Scientist: The target is a DUF7344 domain-containing protein from Haladaptatus: MARDTEDTLYDILLDPSLDDDVYRALASRRRRYAVYALMEWDRVSMDELADVLTGWLYASEYRMATPDDRNRLITELRHEHVHMLRKAGLAGYDSSGDGLVLPELAYPVARLLRWARRNEYPN

The starting nanobody, numbered sequentially along its chain, is: QVQLQESGGGLVQAGGSLRLSCAASGRTKRLLLMGWFRQAPGKEREFVATIDRILDTIYYTDSVKGRFTISRDNAKNTVYLQMNSLKPDDTAVYYCAAAYSAIGGVRFASGYDYWGQGTQVTVSS

Predicted structure:
Amino acid sequence: MARDTEDTLYDILLDPSLDDDVYRALASRRRRYAVYALMEWDRVSMDELADVLTGWLYASEYRMATPDDRNRLITELRHEHVHMLRKAGLAGYDSSGDGLVLPELAYPVARLLRWARRNEYPN
Amino acid sequence: QVQLQESGGGLVQAGGSLRLSCAASGRTKRLLLMGWFRQAPGKEREFVATIDRILDTIYYTDSVKGRFTISRDNAKNTVYLQMNSLKPDDTAVYYCAAAYSAIGGVRFASGYDYWGQGTQVTVSS
């Protein structure tokens, strides 16, 4: 990994504002991709997020995702992933309660996410 | 409602290069996928390459890996296909395709909602 003083992984990971909740939330590719979608669009509905994640998860497969695949993902999002993202400060509900918004991120968290997005490998 | 306009096709000798462009207009802010399919005479339309908006994840069909490069310009909603080391077997009409979702799979034409009119690429021996 190339080093420079602004974006080295070493400098990012030593920041004390990167607590356990952030690391737990980002341990899942599904949660990371959800955050990247929020970074791209600032706001996504739950349906948009499910469509994007379903497609991404099945992108390398030689079959299309089914409606059942999507419904399982929506269930996982609502029952697990959104909770973990909110606890870590990586997502919030919009004013309607139907969608997610990207909250204001602490600078070290934003640095980690930019690095992770740049270095994310497809499945 | 999205409209796609291809350009850059033409006639080229084997071993040569061409660069295709596809500009998207209309409701483009939430387009997730933009990519390329091709159809040779007498054959079914086949997947060539696609790029996603969120990670710039790139997918190629095997026969073009190492020779073709897809890229994207977010500011212009334009994707490019740089085609190097062209072979006669690359001769086809190339279609730009776009989708709001990858639910139908990135490699299947049925997963794309919008299509351009196509641009002819002809590679002579």

Colleague: All structures and binding changes here are computed, not measured.

Scientist: How does S101N+F108M compare with the starting design in affinity?

Colleague: It is predicted to outperform it, and becomes the incumbent. Both mutations lie in the binder's CDR3 loop. Asn101 rests against the target's Asp51, as serine did, while Met108 keeps only Tyr62 from phenylalanine's contacts with the target's Tyr62, Arg63 and Met64. These contacts don't explain the gain, and neither mutation can take sole credit.

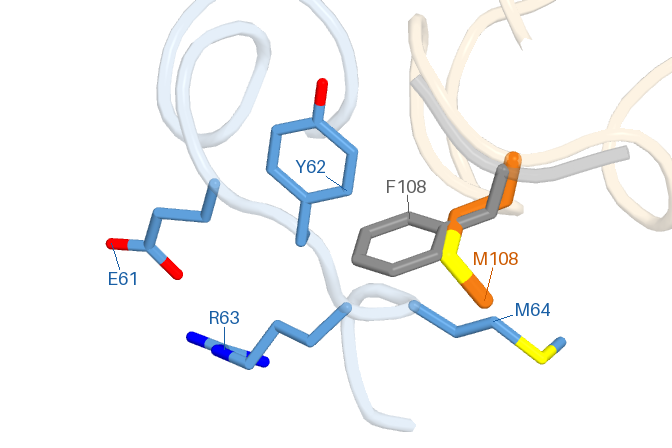
F108M beside the target's Glu61, Tyr62, Arg63 and Met64, with the old side chain gray, the new one orange and target residues blue. These views use one predicted model apiece and draw its polar contacts as dashes; the text counts only contacts that most of the models share.

Scientist: Does R30K+L55Y make it a weaker binder?

Colleague: Yes, far weaker by prediction, with no reliable bound structure. In the incumbent, CDR1's Arg30 lies against the target's Trp41, hydrogen-bonds to the Arg43 backbone and forms a salt bridge with Glu48. CDR2's Leu55 meets the target's Tyr33, Tyr36 and Glu120. Lysine keeps the charge but may miss arginine's spread of interactions, or tyrosine may be too bulky.

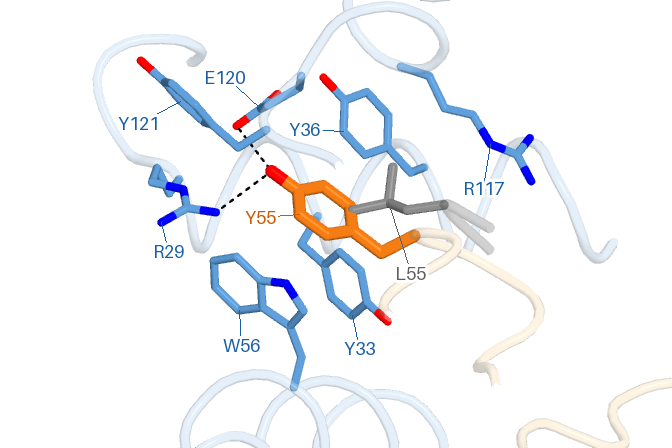
L55Y near the target's Tyr33, Tyr36, Trp56 and Glu120.

Scientist: With L31G+I103T, does the binder become less sticky?

Colleague: Yes, it is predicted to be much less sticky, and its placement is uncertain. CDR1's Leu31 only grazes the target's Trp41, while CDR3's Ile103 contacts Asp51 and makes a backbone hydrogen bond with Ala65. Glycine could loosen CDR1, or polar threonine could disturb CDR3.

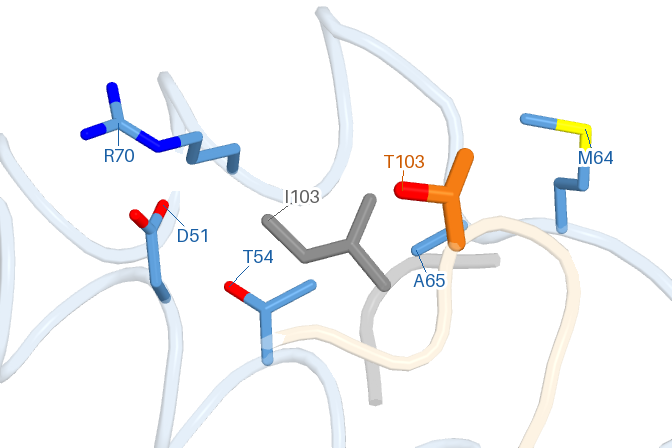
I103T overlaid on the incumbent's pose, near the target's Asp51, Thr54 and Ala65.

Scientist: Explain what L32M+A102S does to binding.

Colleague: It severely impairs predicted binding, leaving no convincing complex. CDR1's Leu32 lightly touches the target's Tyr33, Trp41 and Val52, and CDR3's Ala102 sits against Gly55. Methionine is longer and more flexible than leucine, and serine adds a hydroxyl, but this design can't tell us which matters.

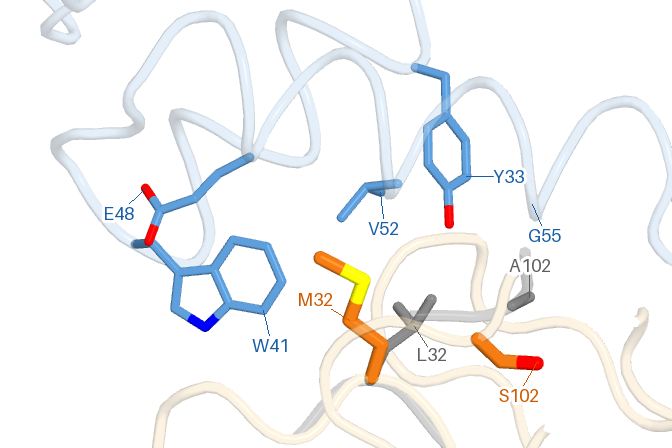
L32M+A102S overlaid on the incumbent's pose, near the target's Tyr33, Trp41, Val52 and Gly55.

Scientist: Would swapping the incumbent for G104E improve our hit?

Colleague: No, it is a large predicted setback, without a dependable pose. Gly104 in CDR3 just brushes the target's Arg63 and Met64, so lost contacts hardly explain it. The loop may need glycine's backbone freedom, or have no room for a charged side chain.

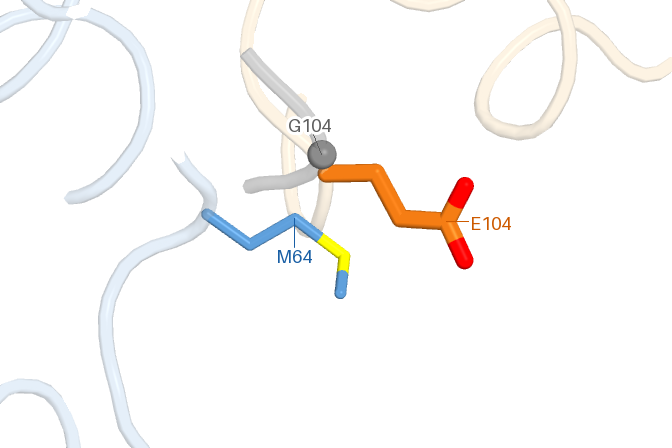
G104E beside the target's Met64.

Scientist: Is R30K+I54F+G104A harmful or helpful to the complex?

Colleague: Very harmful in the prediction, which finds no trustworthy arrangement. The binder loses Arg30's guanidinium group and Gly104's flexibility. It also gains a large ring at CDR2's position 54, where isoleucine nestles among the target's Tyr33, Tyr36, Ala37 and Trp41 and hydrogen-bonds through its backbone to Arg117. Any of these mutations could be responsible.

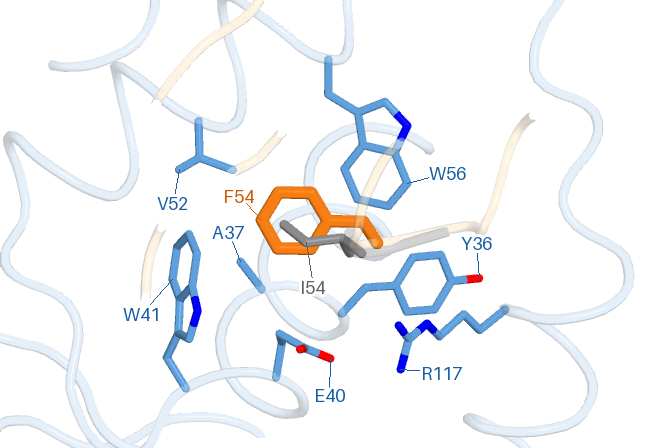
I54F among the target's Tyr36, Ala37, Trp41 and Arg117.

Scientist: How does G104D compare with the incumbent?

Colleague: Its predicted affinity falls far short, and the binding mode is unresolved. Aspartate is shorter than glutamate, yet does no good beside the target's Arg63 and Met64 either. I infer that the binder's position 104 dislikes negative charge, or perhaps any side chain.

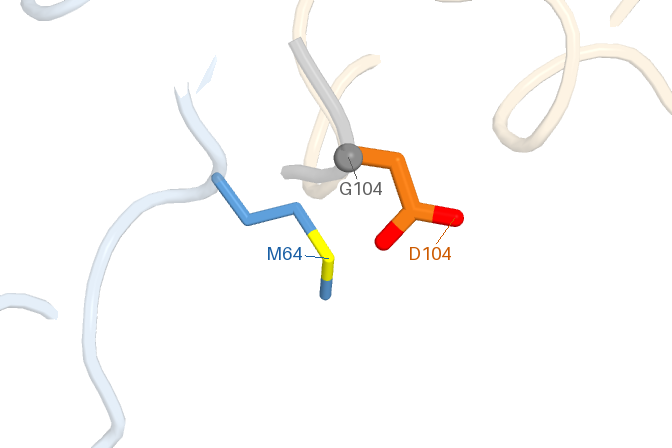
G104D beside the target's Met64.

Scientist: Does I54L+G105T weaken the binder?

Colleague: Yes, modelled binding is much weaker, with no credible pose. Leucine stays hydrophobic but shifts the branch point of the side chain facing the target's Tyr36 and Trp41. Threonine replaces another CDR3 glycine that skims the target's Arg63 and Met64, and might restrict the loop. Their effects aren't separable here.

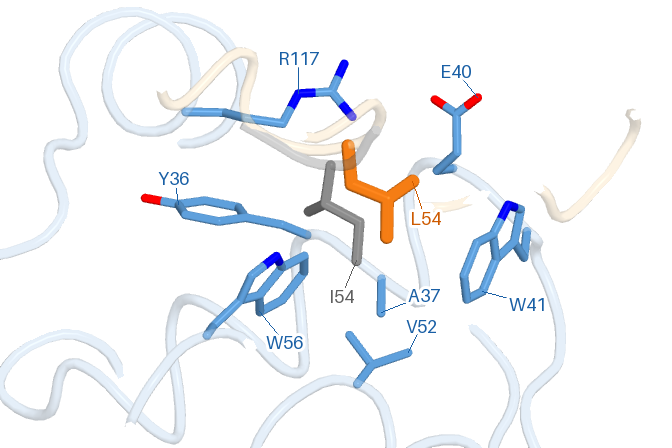
I54L near the target's Tyr36, Ala37, Trp41 and Trp56.

Scientist: Is the binder less sticky with R53I?

Colleague: Yes, it is expected to be far less sticky, and can't be placed with confidence. CDR2's Arg53 lies along the target's Glu40 and Trp41 and forms a salt bridge with Glu40. Isoleucine offers neither the reach nor the charge, which suggests that this pairing helps anchor the binder.

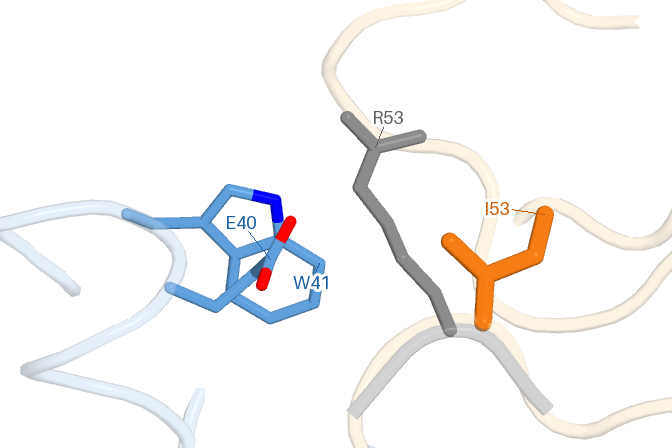
R53I overlaid on the incumbent's pose, beside the target's Glu40 and Trp41.

Scientist: What does I54L do to binding on its own?

Colleague: It impairs predicted binding, so the incumbent stays. Leu54 keeps the target's Ala37 and Trp41 and the backbone bond to Arg117, but trades Tyr33 and Tyr36 for Glu40 and Trp56. The binder's Asp52 also switches its hydrogen bond from the target's Tyr33 to Trp56. Isoleucine's shape apparently fits better. The loss is milder than with I54L+G105T, suggesting that G105T adds harm there.

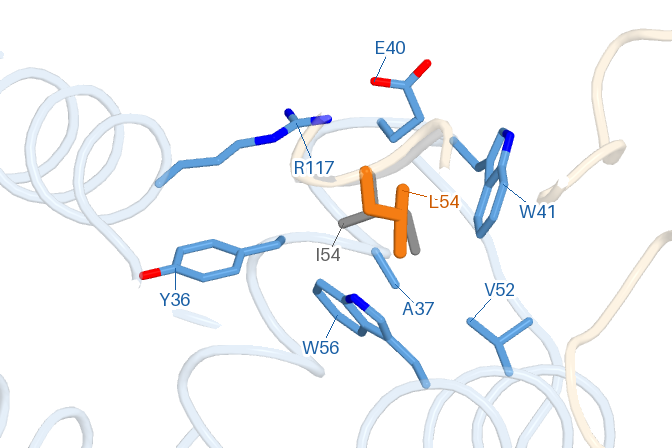
I54L among the target's Tyr36, Ala37, Glu40, Trp41 and Trp56.

Scientist: Would switching to I103A be an improvement?

Colleague: No, it is a lateral change by prediction, and we keep the incumbent. Isoleucine's packing against the target's Asp51 and the backbone bond to Ala65 give way to faint contacts with Asp51, Thr54, Gly55, Met64 and Ala65. Bulk seems dispensable here, so the L31G+I103T result may reflect L31G or something particular to threonine.

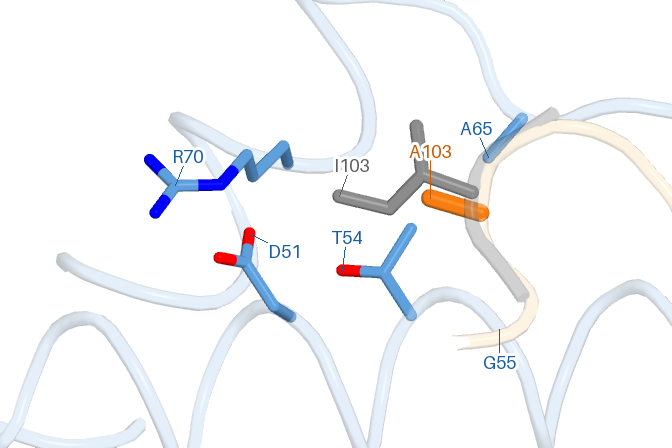
I103A near the target's Asp51, Thr54, Gly55 and Ala65.

Scientist: Is I54D+N101I harmful or helpful?

Colleague: It is computed to be very harmful, with no well-defined complex. Asp54 brings charge to the largely hydrophobic patch around the target's Tyr36, Ala37 and Trp41, while Ile101 puts a nonpolar group where asparagine meets the target's Asp51. Both are plausible mismatches, and neither is isolated.

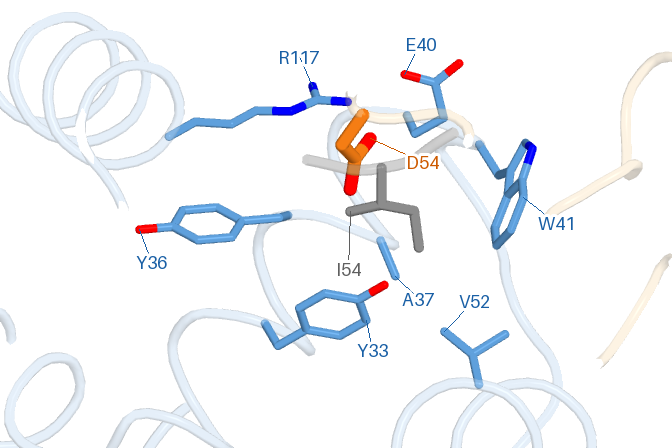
I54D overlaid on the incumbent's pose, among the target's Tyr33, Tyr36, Ala37 and Trp41.

Scientist: How does A102S alone compare with the incumbent?

Colleague: It outperforms it in predicted affinity and takes its place. Ser102 keeps alanine's contact with the target's Gly55 and adds hydrogen bonds to the Gly55 and Trp56 backbone. The binder's Arg107 gains a bond to the target's Ala59 backbone, while Asp52 loses its bond to Tyr33. A small hydroxyl seems well suited to this stretch of backbone. The earlier L32M+A102S loss now points to L32M, or to the combination.

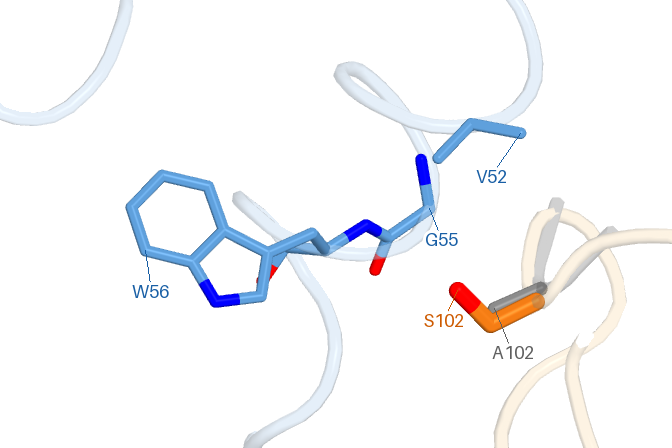
A102S beside the target's Val52, Gly55 and Trp56.

Scientist: Does L55M+Y100P+M108L make this a weaker binder?

Colleague: Not weaker but stronger, by prediction, and it becomes the incumbent. In CDR2, Met55 keeps the target's Tyr33 and Tyr36 and exchanges Glu120 for Trp56. In CDR3, Pro100 grazes the target's Val52, as tyrosine did, and also Trp41. Leu108 settles against the target's Tyr62, whereas methionine had no consistent contact in the previous incumbent.

The binder's Leu32 now also packs against Trp56, and Asp52 hydrogen-bonds to it. Its Ile54 trades Tyr33 for Glu40, and Arg53 loses its packing against Glu40 and Trp41. Closer engagement of Trp56 may help, and proline may stiffen CDR3, but the gain belongs to the mutations together.

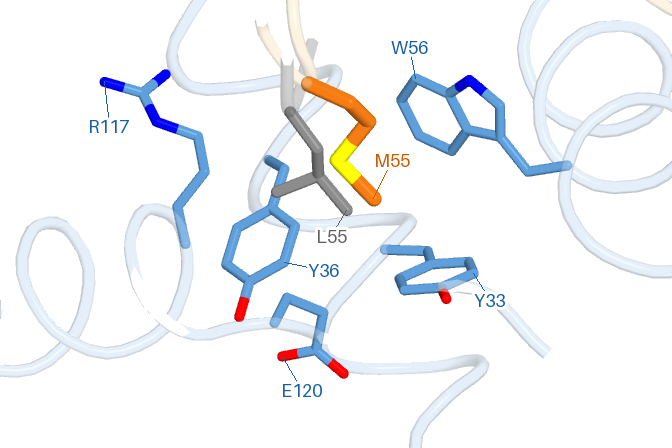
L55M near the target's Tyr33, Tyr36, Trp56 and Glu120.

Scientist: With I54S, does the binder become less sticky?

Colleague: Yes, predicted binding drops sharply, and no pose is reliable. The incumbent's Ile54 fits among the target's Tyr36, Glu40, Trp41 and Trp56. Small, polar serine probably leaves that aromatic pocket unfilled. Since leucine also falls short, both shape and hydrophobicity seem to count.

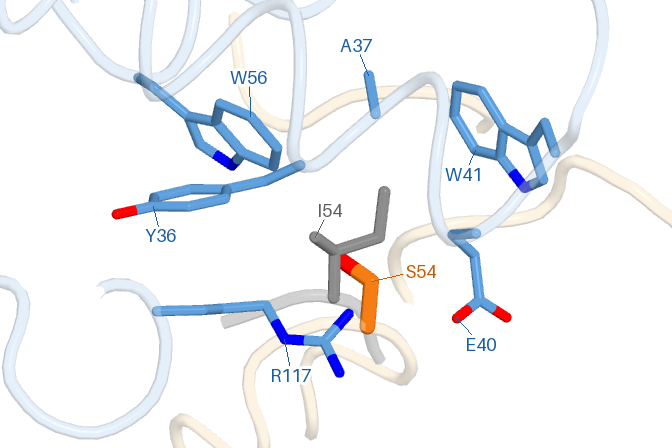
I54S overlaid on the incumbent's pose, among the target's Tyr36, Glu40, Trp41 and Trp56.

Scientist: Which design is best overall?

Colleague: The one carrying L55M+Y100P+S101N+A102S+F108L relative to the start. It is predicted to bind far better than the starting design, with a confidently modelled interface.

Its sequence is: QVQLQESGGGLVQAGGSLRLSCAASGRTKRLLLMGWFRQAPGKEREFVATIDRIMDTIYYTDSVKGRFTISRDNAKNTVYLQMNSLKPDDTAVYYCAAAPNSIGGVRLASGYDYWGQGTQVTVSS

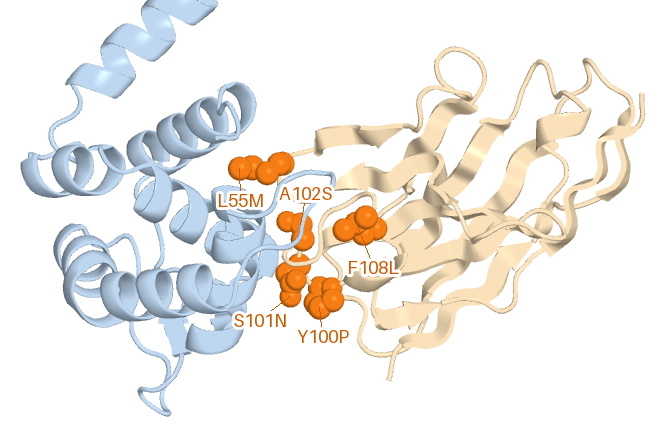
The final complex, with the target pale blue, the binder pale orange and side chains that differ from the start as orange spheres.

Scientist: What does this target want from a binder?

Colleague: The predictions favor hydrophobic side chains against the target's aromatic residues, flanked by positive charges. The binder's Ile54 fills the space by Tyr36, Trp41 and Trp56, with Met55 and Leu32 also covering Trp56 and Asp52 hydrogen-bonding to it. Its Arg53 pairs with the target's Glu40, and Arg30 with Glu48, although Arg30 is never changed alone.

In CDR3, they favor small, polar Ser102 against the target's Gly55 backbone, while position 103 accepts isoleucine or alanine. The best design also sets Asn101 against the target's Asp51 and Leu108 against Tyr62. Its Val106 and Arg107 make backbone hydrogen bonds with the target's Glu61, and Arg107 adds a salt bridge to it.

The predictions argue against shrinking or reshaping the binder's Ile54, making position 53 hydrophobic, or putting an acid at 104. With less certainty, they favor leaving Leu31, Leu32 and Gly105 alone, since a residue that scarcely meets the target may still hold its loop in shape.